# Reading a minibinder's interface with RimI, one mutation at a time

The target is ribosomal protein S18 acetylase RimI from Bacteroidota: MIIRPYTKADKSACLEAFSSNMPGFFAPEERKDFGEWLDQQEKRDLSDKNECYFVIVTDEKIIGCGGYYIRPDKTTAVMTWGLLHQQYHKQGWGKKLLQYRITAIRAVCPSCAIQLDTTQHSAPFFGKMGFAVTKVTPDFYGPGLDRYDMELKN

The starting design is a 63-residue minibinder: MERDDIFYNEKNEAIAEIFDRALRENGLSEKFSAYRLVKEVKGKISVEEAEEFARRLVEKYKQ

Predicted structure:
């Protein structure tokens, strides 16, 4: 198992992993949003540790992706577009990728609070990792997909 | 699984809350999402303009 920076060559696999989670975890219209966001990641400076996006690879396959950025105030980090291909759910890969991102955040901002927004489907996973729910907005992403704002302090 | 933070500042969060309320209170959540509406107008309108935008949307699509 390797976690490494996202590159342009990884886009198809990341989109496939995203699509394997539709419609239950993501609304179909979000696929375009994710694709556009990946295009922006292809242009970023890999030496700038205030924003990183990663892929997780096992058995020579990209099975998931996820990243972070540090807000300009330098007191808060945000998790970005973390997901696994559906085949690899519930096997500890999500925890490994999340812990990797937390470690990377702590290296550049040791005291940042870490924030994310997710849905009711993944909120229990983040809860087990120490994130607390700070706000719930029903149907924010579409019918039946609620926005859960969550935060990990210190 | 989590998304990109498109509501980076208080203005965009206020706009999201306006749209969320308008859609929920007028039965339009089956046709629109607050997420999508905020993305359409992000960086283009004030909070006051978002109130007017929401009012016109409800007027046009409410049965």
């Amino acid at each position: 198992m390797i976690i490494r920076p996202y590159t342009k060559a990884d886009k198809s696999a990341c989109l496939e992993a995203f699509s394997s989670n539709m419609p239950g975890f993501f609304a179909p219209e979000e696929r375009k949003d994710f694709g556009e966001w990946l295009d922006q990641q292809e242009k970023r400076d890999l030496s700038d540790k205030n924003e990183c996006y990663f892929v997780i690879v096992t058995d020579e396959k990209i099975i998931g992706c996820g990243g972070y950025y540090i807000r300009p105030d330098k007191t808060t980090a945000v998790m970005t577009w973390g997901l696994l291909h559906q085949q690899y759910h519930k096997q500890g890969w999500g925890k490994k990728l999340l812990q990797y991102r937390i470690t990377a955040i702590r290296a550049v901002c040791p005291s940042c609070a870490i924030q994310l927004d997710t849905t009711q489907h993944s909120a229990p996973f983040f809860g087990k990792m120490g994130f607390a729910v700070t706000k719930v907005t029903p149907d924010f992403y579409g019918p039946g997909l609620d926005r859960y704002d969550m935060e990990l302090k210190n | 699984m989590e998304r990109d933070d498109i509501f980076y500042n208080e203005k965009n969060e206020a706009i999201a809350e306006i749209f969320d309320r308008a859609l929920r209170e007028n039965g339009l959540s089956e046709k629109f999402s607050a997420y999508r509406l905020v993305k359409e107008v992000k960086g283009k309108i004030s909070v006051e303009e978002a109130e007017e935008f929401a009012r016109r949307l409800v007027e046009k699509y409410k049965q």

The binder's N-terminal loop lies along target residues 78–83 and 116–118, while its helices meet a target loop bearing F140 and Y141. Charged target residues at the site include E30, R71, R101, D117 and R147. All structures and binding effects described here are computed predictions, not measurements. Each variant is compared with the baseline, the best design so far.

## 1. E13L

Binder E13, in the first helix, forms a salt bridge with target R147. What would you expect from E13L?

Expect much weaker binding. The variant has no reliably predicted placement on the target. Leucine cannot pair with arginine's charge, which suggests that the bridge matters.

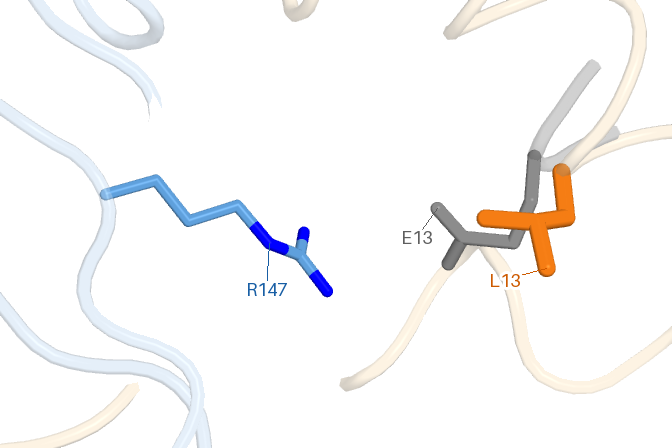
E13L beside target R147, with the old side chain gray, the new one orange and the target's residues blue. Only one of the repeated predictions is pictured each time, with dashes for its possible hydrogen bonds; only those that persist from model to model count as bonds in the text.

## 2. R3A

Binder R3 pairs with target E30, hydrogen-bonds to the backbones of F25 and D117, and rests against F26, W81 and Y141. How does R3A compare with the baseline?

It probably underperforms by a wide margin, and no dependable binding geometry emerges. Alanine presumably lacks the reach and charge this position needs.

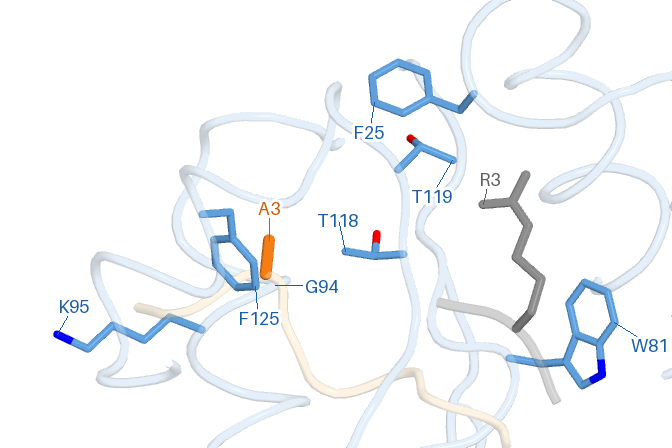
R3A overlaid on the baseline's pose, with target residues including F25, W81 and T118.

## 3. E30I

The binder's own E30, in the loop between the first and second helices, only grazes target P143. Should you expect E30I to boost binding?

No, expect a steep decline, with no convincing bound arrangement. So faint a contact does not explain the loss.

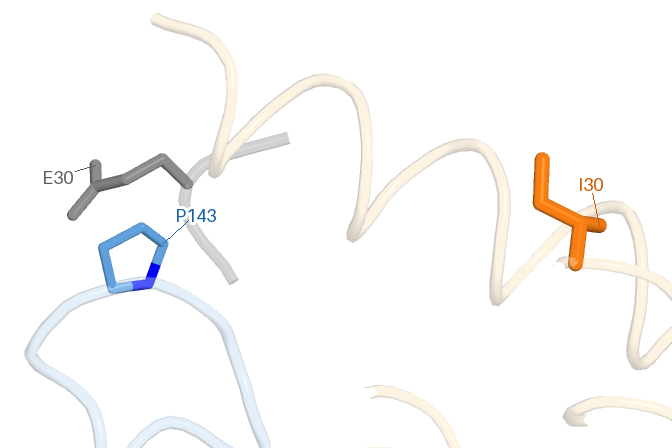
E30I overlaid on the baseline's pose, near target P143.

## 4. D5W

Binder D5, in the N-terminal loop, forms a salt bridge with target R71 and touches V78, but sits near the like charge of D117. Will D5W let the binder engage more strongly?

No, about as strongly, by prediction. Tryptophan leans on target Y69, while binder E2 and D4 lose some contacts. Those losses and the missing bridge may offset the new packing and reduced repulsion. D5 stays.

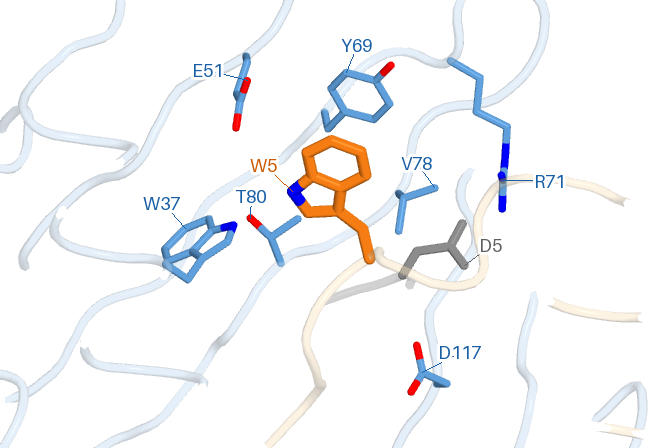
D5W among target residues including Y69, R71, V78 and D117.

## 5. S29V

Binder loop residue S29 brushes target D139 and P143. Would swapping the baseline for S29V improve the design?

Yes, an improvement is predicted, and S29V is carried forward. Valine touches the same residues just as lightly, so the contacts leave the gain unexplained.

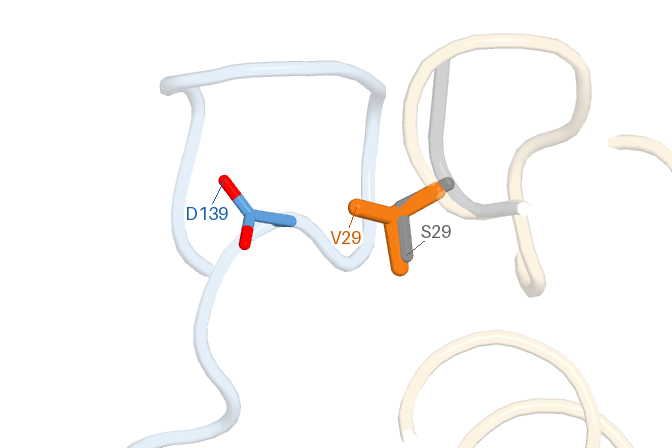
S29V beside target D139.

## 6. D5G

In this baseline, binder D5 hydrogen-bonds to target Y69, touches Y69 and V78, and pairs with R71, still close to D117. What would you expect from D5G?

Expect stronger binding, probably, so D5G joins the baseline. Glycine's backbone hydrogen-bonds to target Y69 and D117, and binder R3 and Y8 gain backbone bonds, though some other contacts disappear. Removing the charge without adding bulk may let the loop settle better.

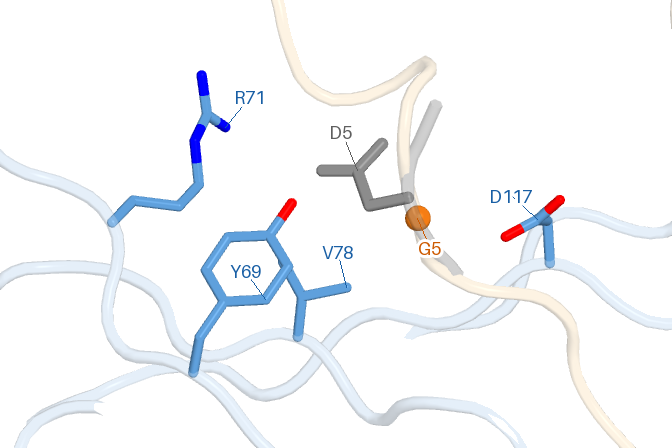
D5G with target Y69, R71, V78 and D117.

## 7. F7I

Binder F7, further along that loop, rests against target F140 and R147. How does F7I measure up to the baseline?

It probably underperforms. Isoleucine keeps target R147 but loses F140, and binder E2 and Y8 shed contacts. A flat aromatic ring likely spans this surface better than a shorter, branched chain.

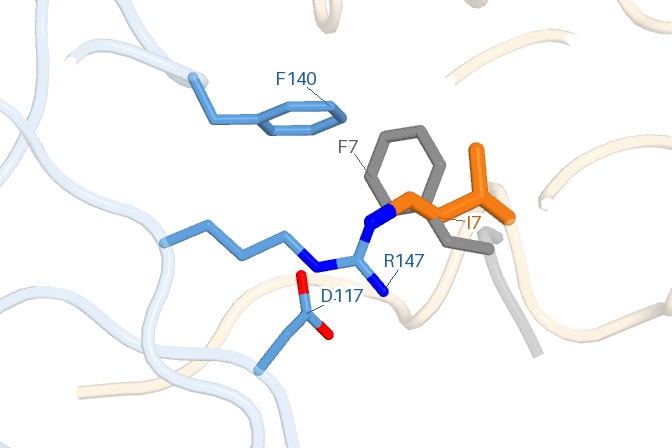
F7I with target D117, F140 and R147.

## 8. E2A

Binder E2 lies against target M79, T80, L116 and F126, hydrogen-bonds to the backbone of residues 80–82, and forms a salt bridge with R101. Should you expect a boost from E2A?

No, expect a decline. Alanine makes only backbone bonds, to target W81 and G82. These apparently cannot replace glutamate's packing and charge pairing.

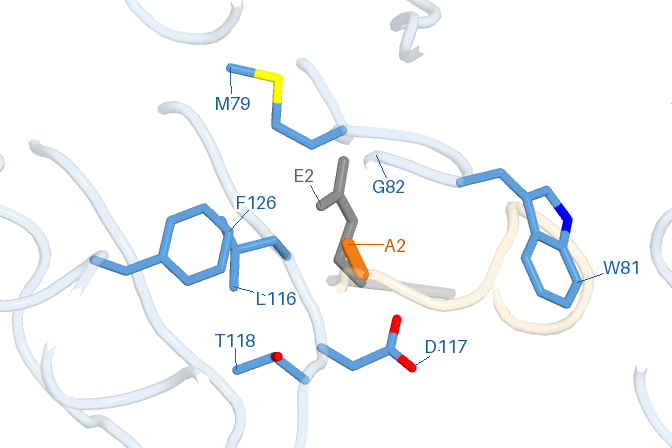
E2A among target residues including M79, W81, G82, L116 and F126.

## 9. S33A

Binder S33, just before the second helix, lightly touches target F140, Y141 and G142. Will S33A make the binder hold more tightly?

No, predicted binding is about the same, and S33 stays. Alanine settles against target Y141 and binder D20 against T137, but binder Y35 loses a hydrogen bond to target E30. The serine hydroxyl seems dispensable.

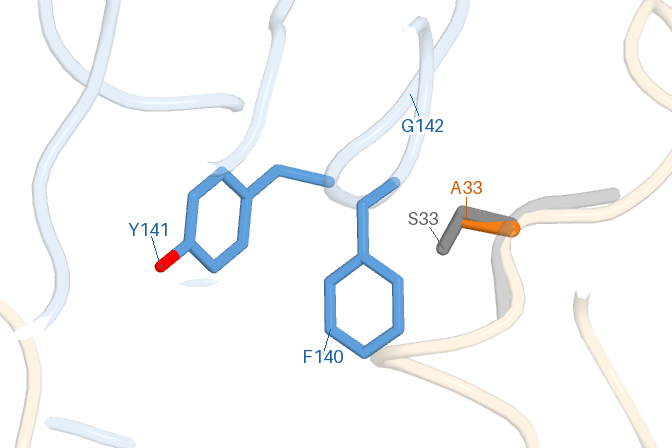
S33A with target F140, Y141 and G142.

## 10. R3K

Binder R3 still pairs with target E30, contacts F26, W81 and Y141, and hydrogen-bonds to the backbone of F25. Would trading the baseline for R3K be a step forward?

Yes, the prediction improves, and R3K is kept. Lysine retains the salt bridge and the backbone bonds to target W81 and D117, and lies against D117 and Y141, giving up F25 and F26. Binder E2 regains a backbone bond to target G82. Taken with R3A, this suggests that a long, positive side chain matters, with slimmer lysine fitting better.

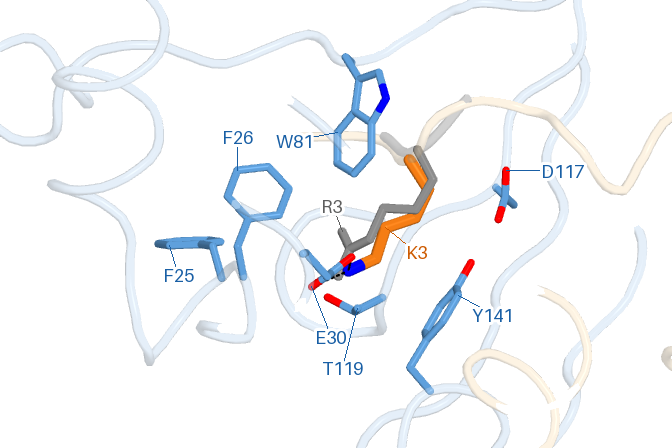
R3K among target residues including E30, W81, D117 and Y141.

## 11. Y8A

Binder loop residue Y8 now touches target R71, V78 and residues 115–117, hydrogen-bonding to R71, L116, D117 and D149. What do you expect from Y8A?

Expect roughly unchanged binding, so Y8 stays. Alanine keeps only the backbone bond to target R71 and contact with V78. The contacts do not explain this tolerance: a well-connected side chain is not necessarily an essential one.

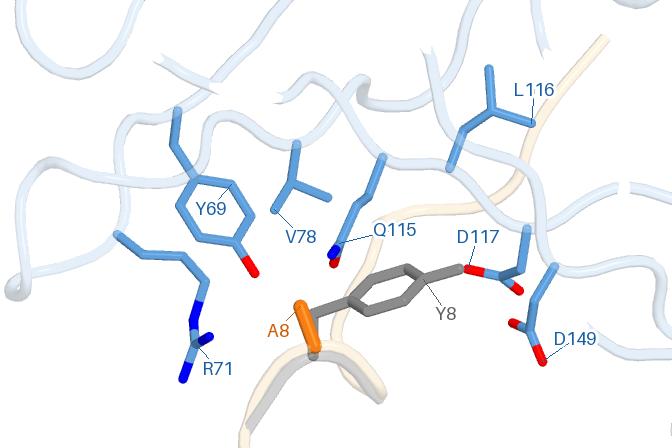
Y8A among target residues including R71, V78, D117 and D149.

## 12. G5W

Binder G5 now hydrogen-bonds through its backbone to target Y69. How does G5W fare against the baseline?

It probably falls far short. Tryptophan lies against target R147, the Y69 bond disappears, and neighbouring contacts shift, with binder E2 losing target T80. Bulk may displace the loop. Tryptophan roughly matches aspartate in the starting design, but here it replaces the more favorable glycine.

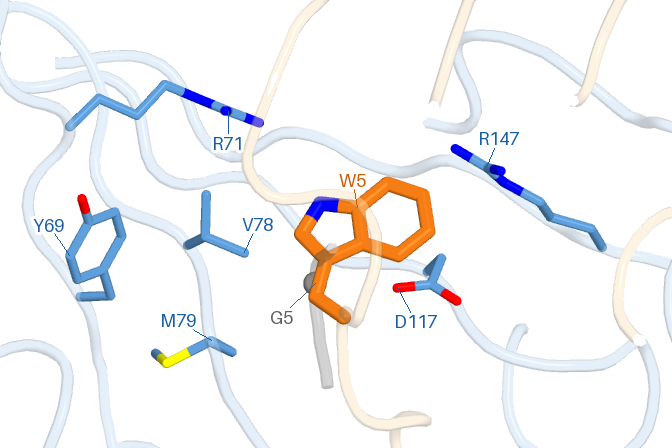
G5W among target residues including Y69, V78 and R147.

## 13. R24V

Binder R24, in the first helix, touches target P138, hydrogen-bonds to its backbone and pairs with D139. Should you expect R24V to strengthen binding?

No, expect little change, and R24 stays. Valine makes no lasting target contact. Arginine's interactions may add little because water competes for the same polar groups.

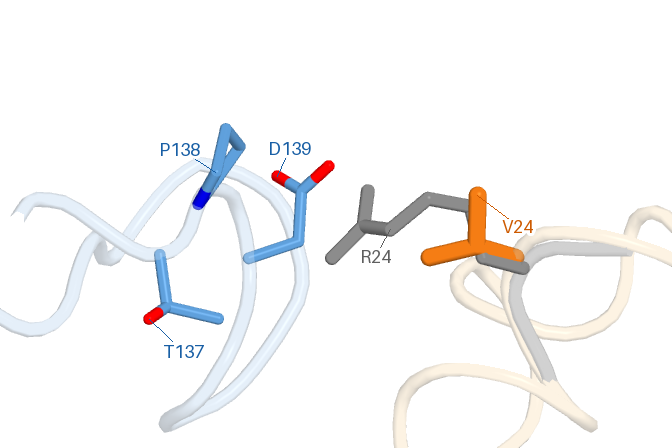
R24V with target T137, P138 and D139.

## 14. D20A

Binder D20, a helical turn earlier, only skims target T137 and P138. Will D20A let the binder engage more strongly?

No, less strongly, according to the prediction. Alanine grazes target T137 and F140. Despite some new contacts elsewhere, binder E13 loses a salt bridge to target K135, and binder E2 loses target T80, so the cost may be indirect.

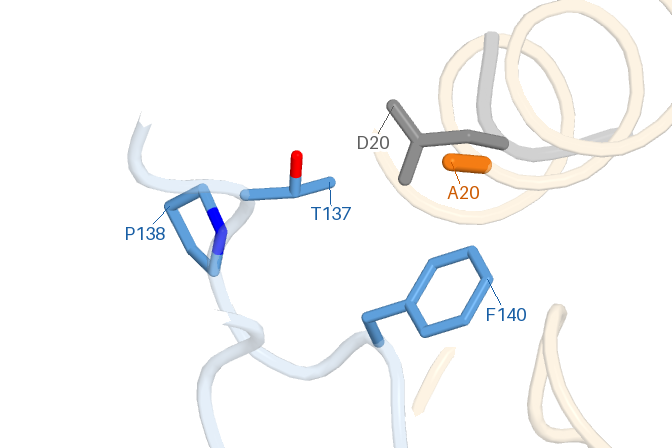
D20A with target T137, P138 and F140.

## 15. A34Y

Binder A34, in the second helix, sits against target F140. Would replacing the baseline with A34Y help?

No, a large setback is predicted, and the variant cannot be placed with confidence. There is probably too little room for a tyrosine ring.

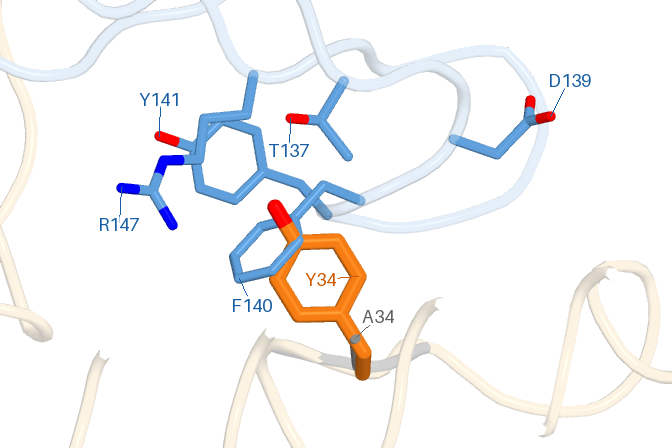
A34Y overlaid on the baseline's pose, with target residues including D139, F140 and Y141.

## 16. E17D

Binder E17, in the first helix, forms a salt bridge with target K135. What would you expect from E17D?

Expect weaker binding, most likely. The bridge survives, while binder E2 loses a hydrogen bond to target T80 and gains contact with G82. Aspartate's shorter reach or lower helix propensity may be responsible.

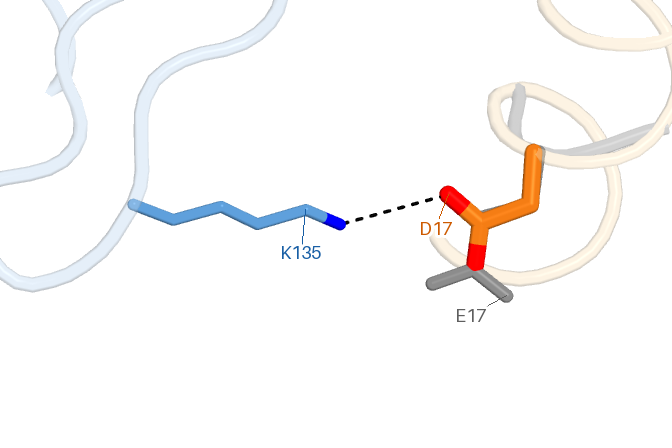
E17D beside target K135.

## What this target wants from a binder

The best design carries S29V, D5G and R3K. It has a confidently modelled interface and is predicted to be far better than the start: MEKDGIFYNEKNEAIAEIFDRALRENGLVEKFSAYRLVKEVKGKISVEEAEEFARRLVEKYKQ

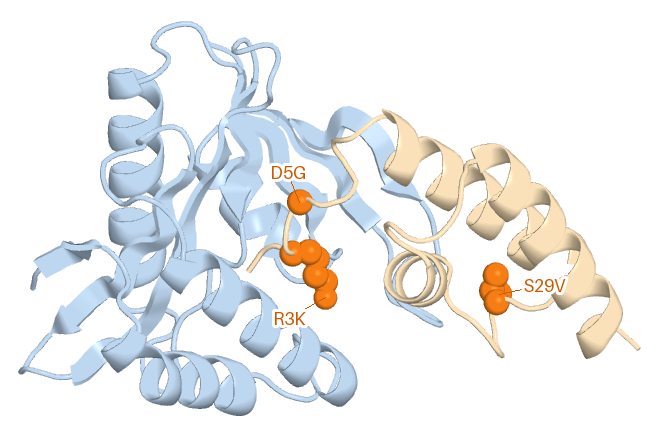
The final complex, with the target pale blue, the binder pale orange and side chains that differ from the start as orange spheres.

The predictions favor an N-terminal loop that hydrogen-bonds to the target's backbone. Within it, they prefer glutamate at binder position 2 for target R101, lysine at 3 for target E30, glycine at 5 near target Y69, and an aromatic ring at 7 for target F140.

In the binder's helices, they favor glutamates at 13 and 17 facing target R147 and K135, and small alanine at 34 against target F140. Binder D20, V29 and E30 are also preferred, for less clear reasons. Binder M1 and Y35 make extensive modelled contacts but remain untested, while positions 8, 24 and 33 tolerate the smaller residues tried.

The predictions argue against adding bulk at binder positions 5 and 34, putting nonpolar residues at 2, 3, 13, 20 or 30, and shortening the side chains at 7 and 17.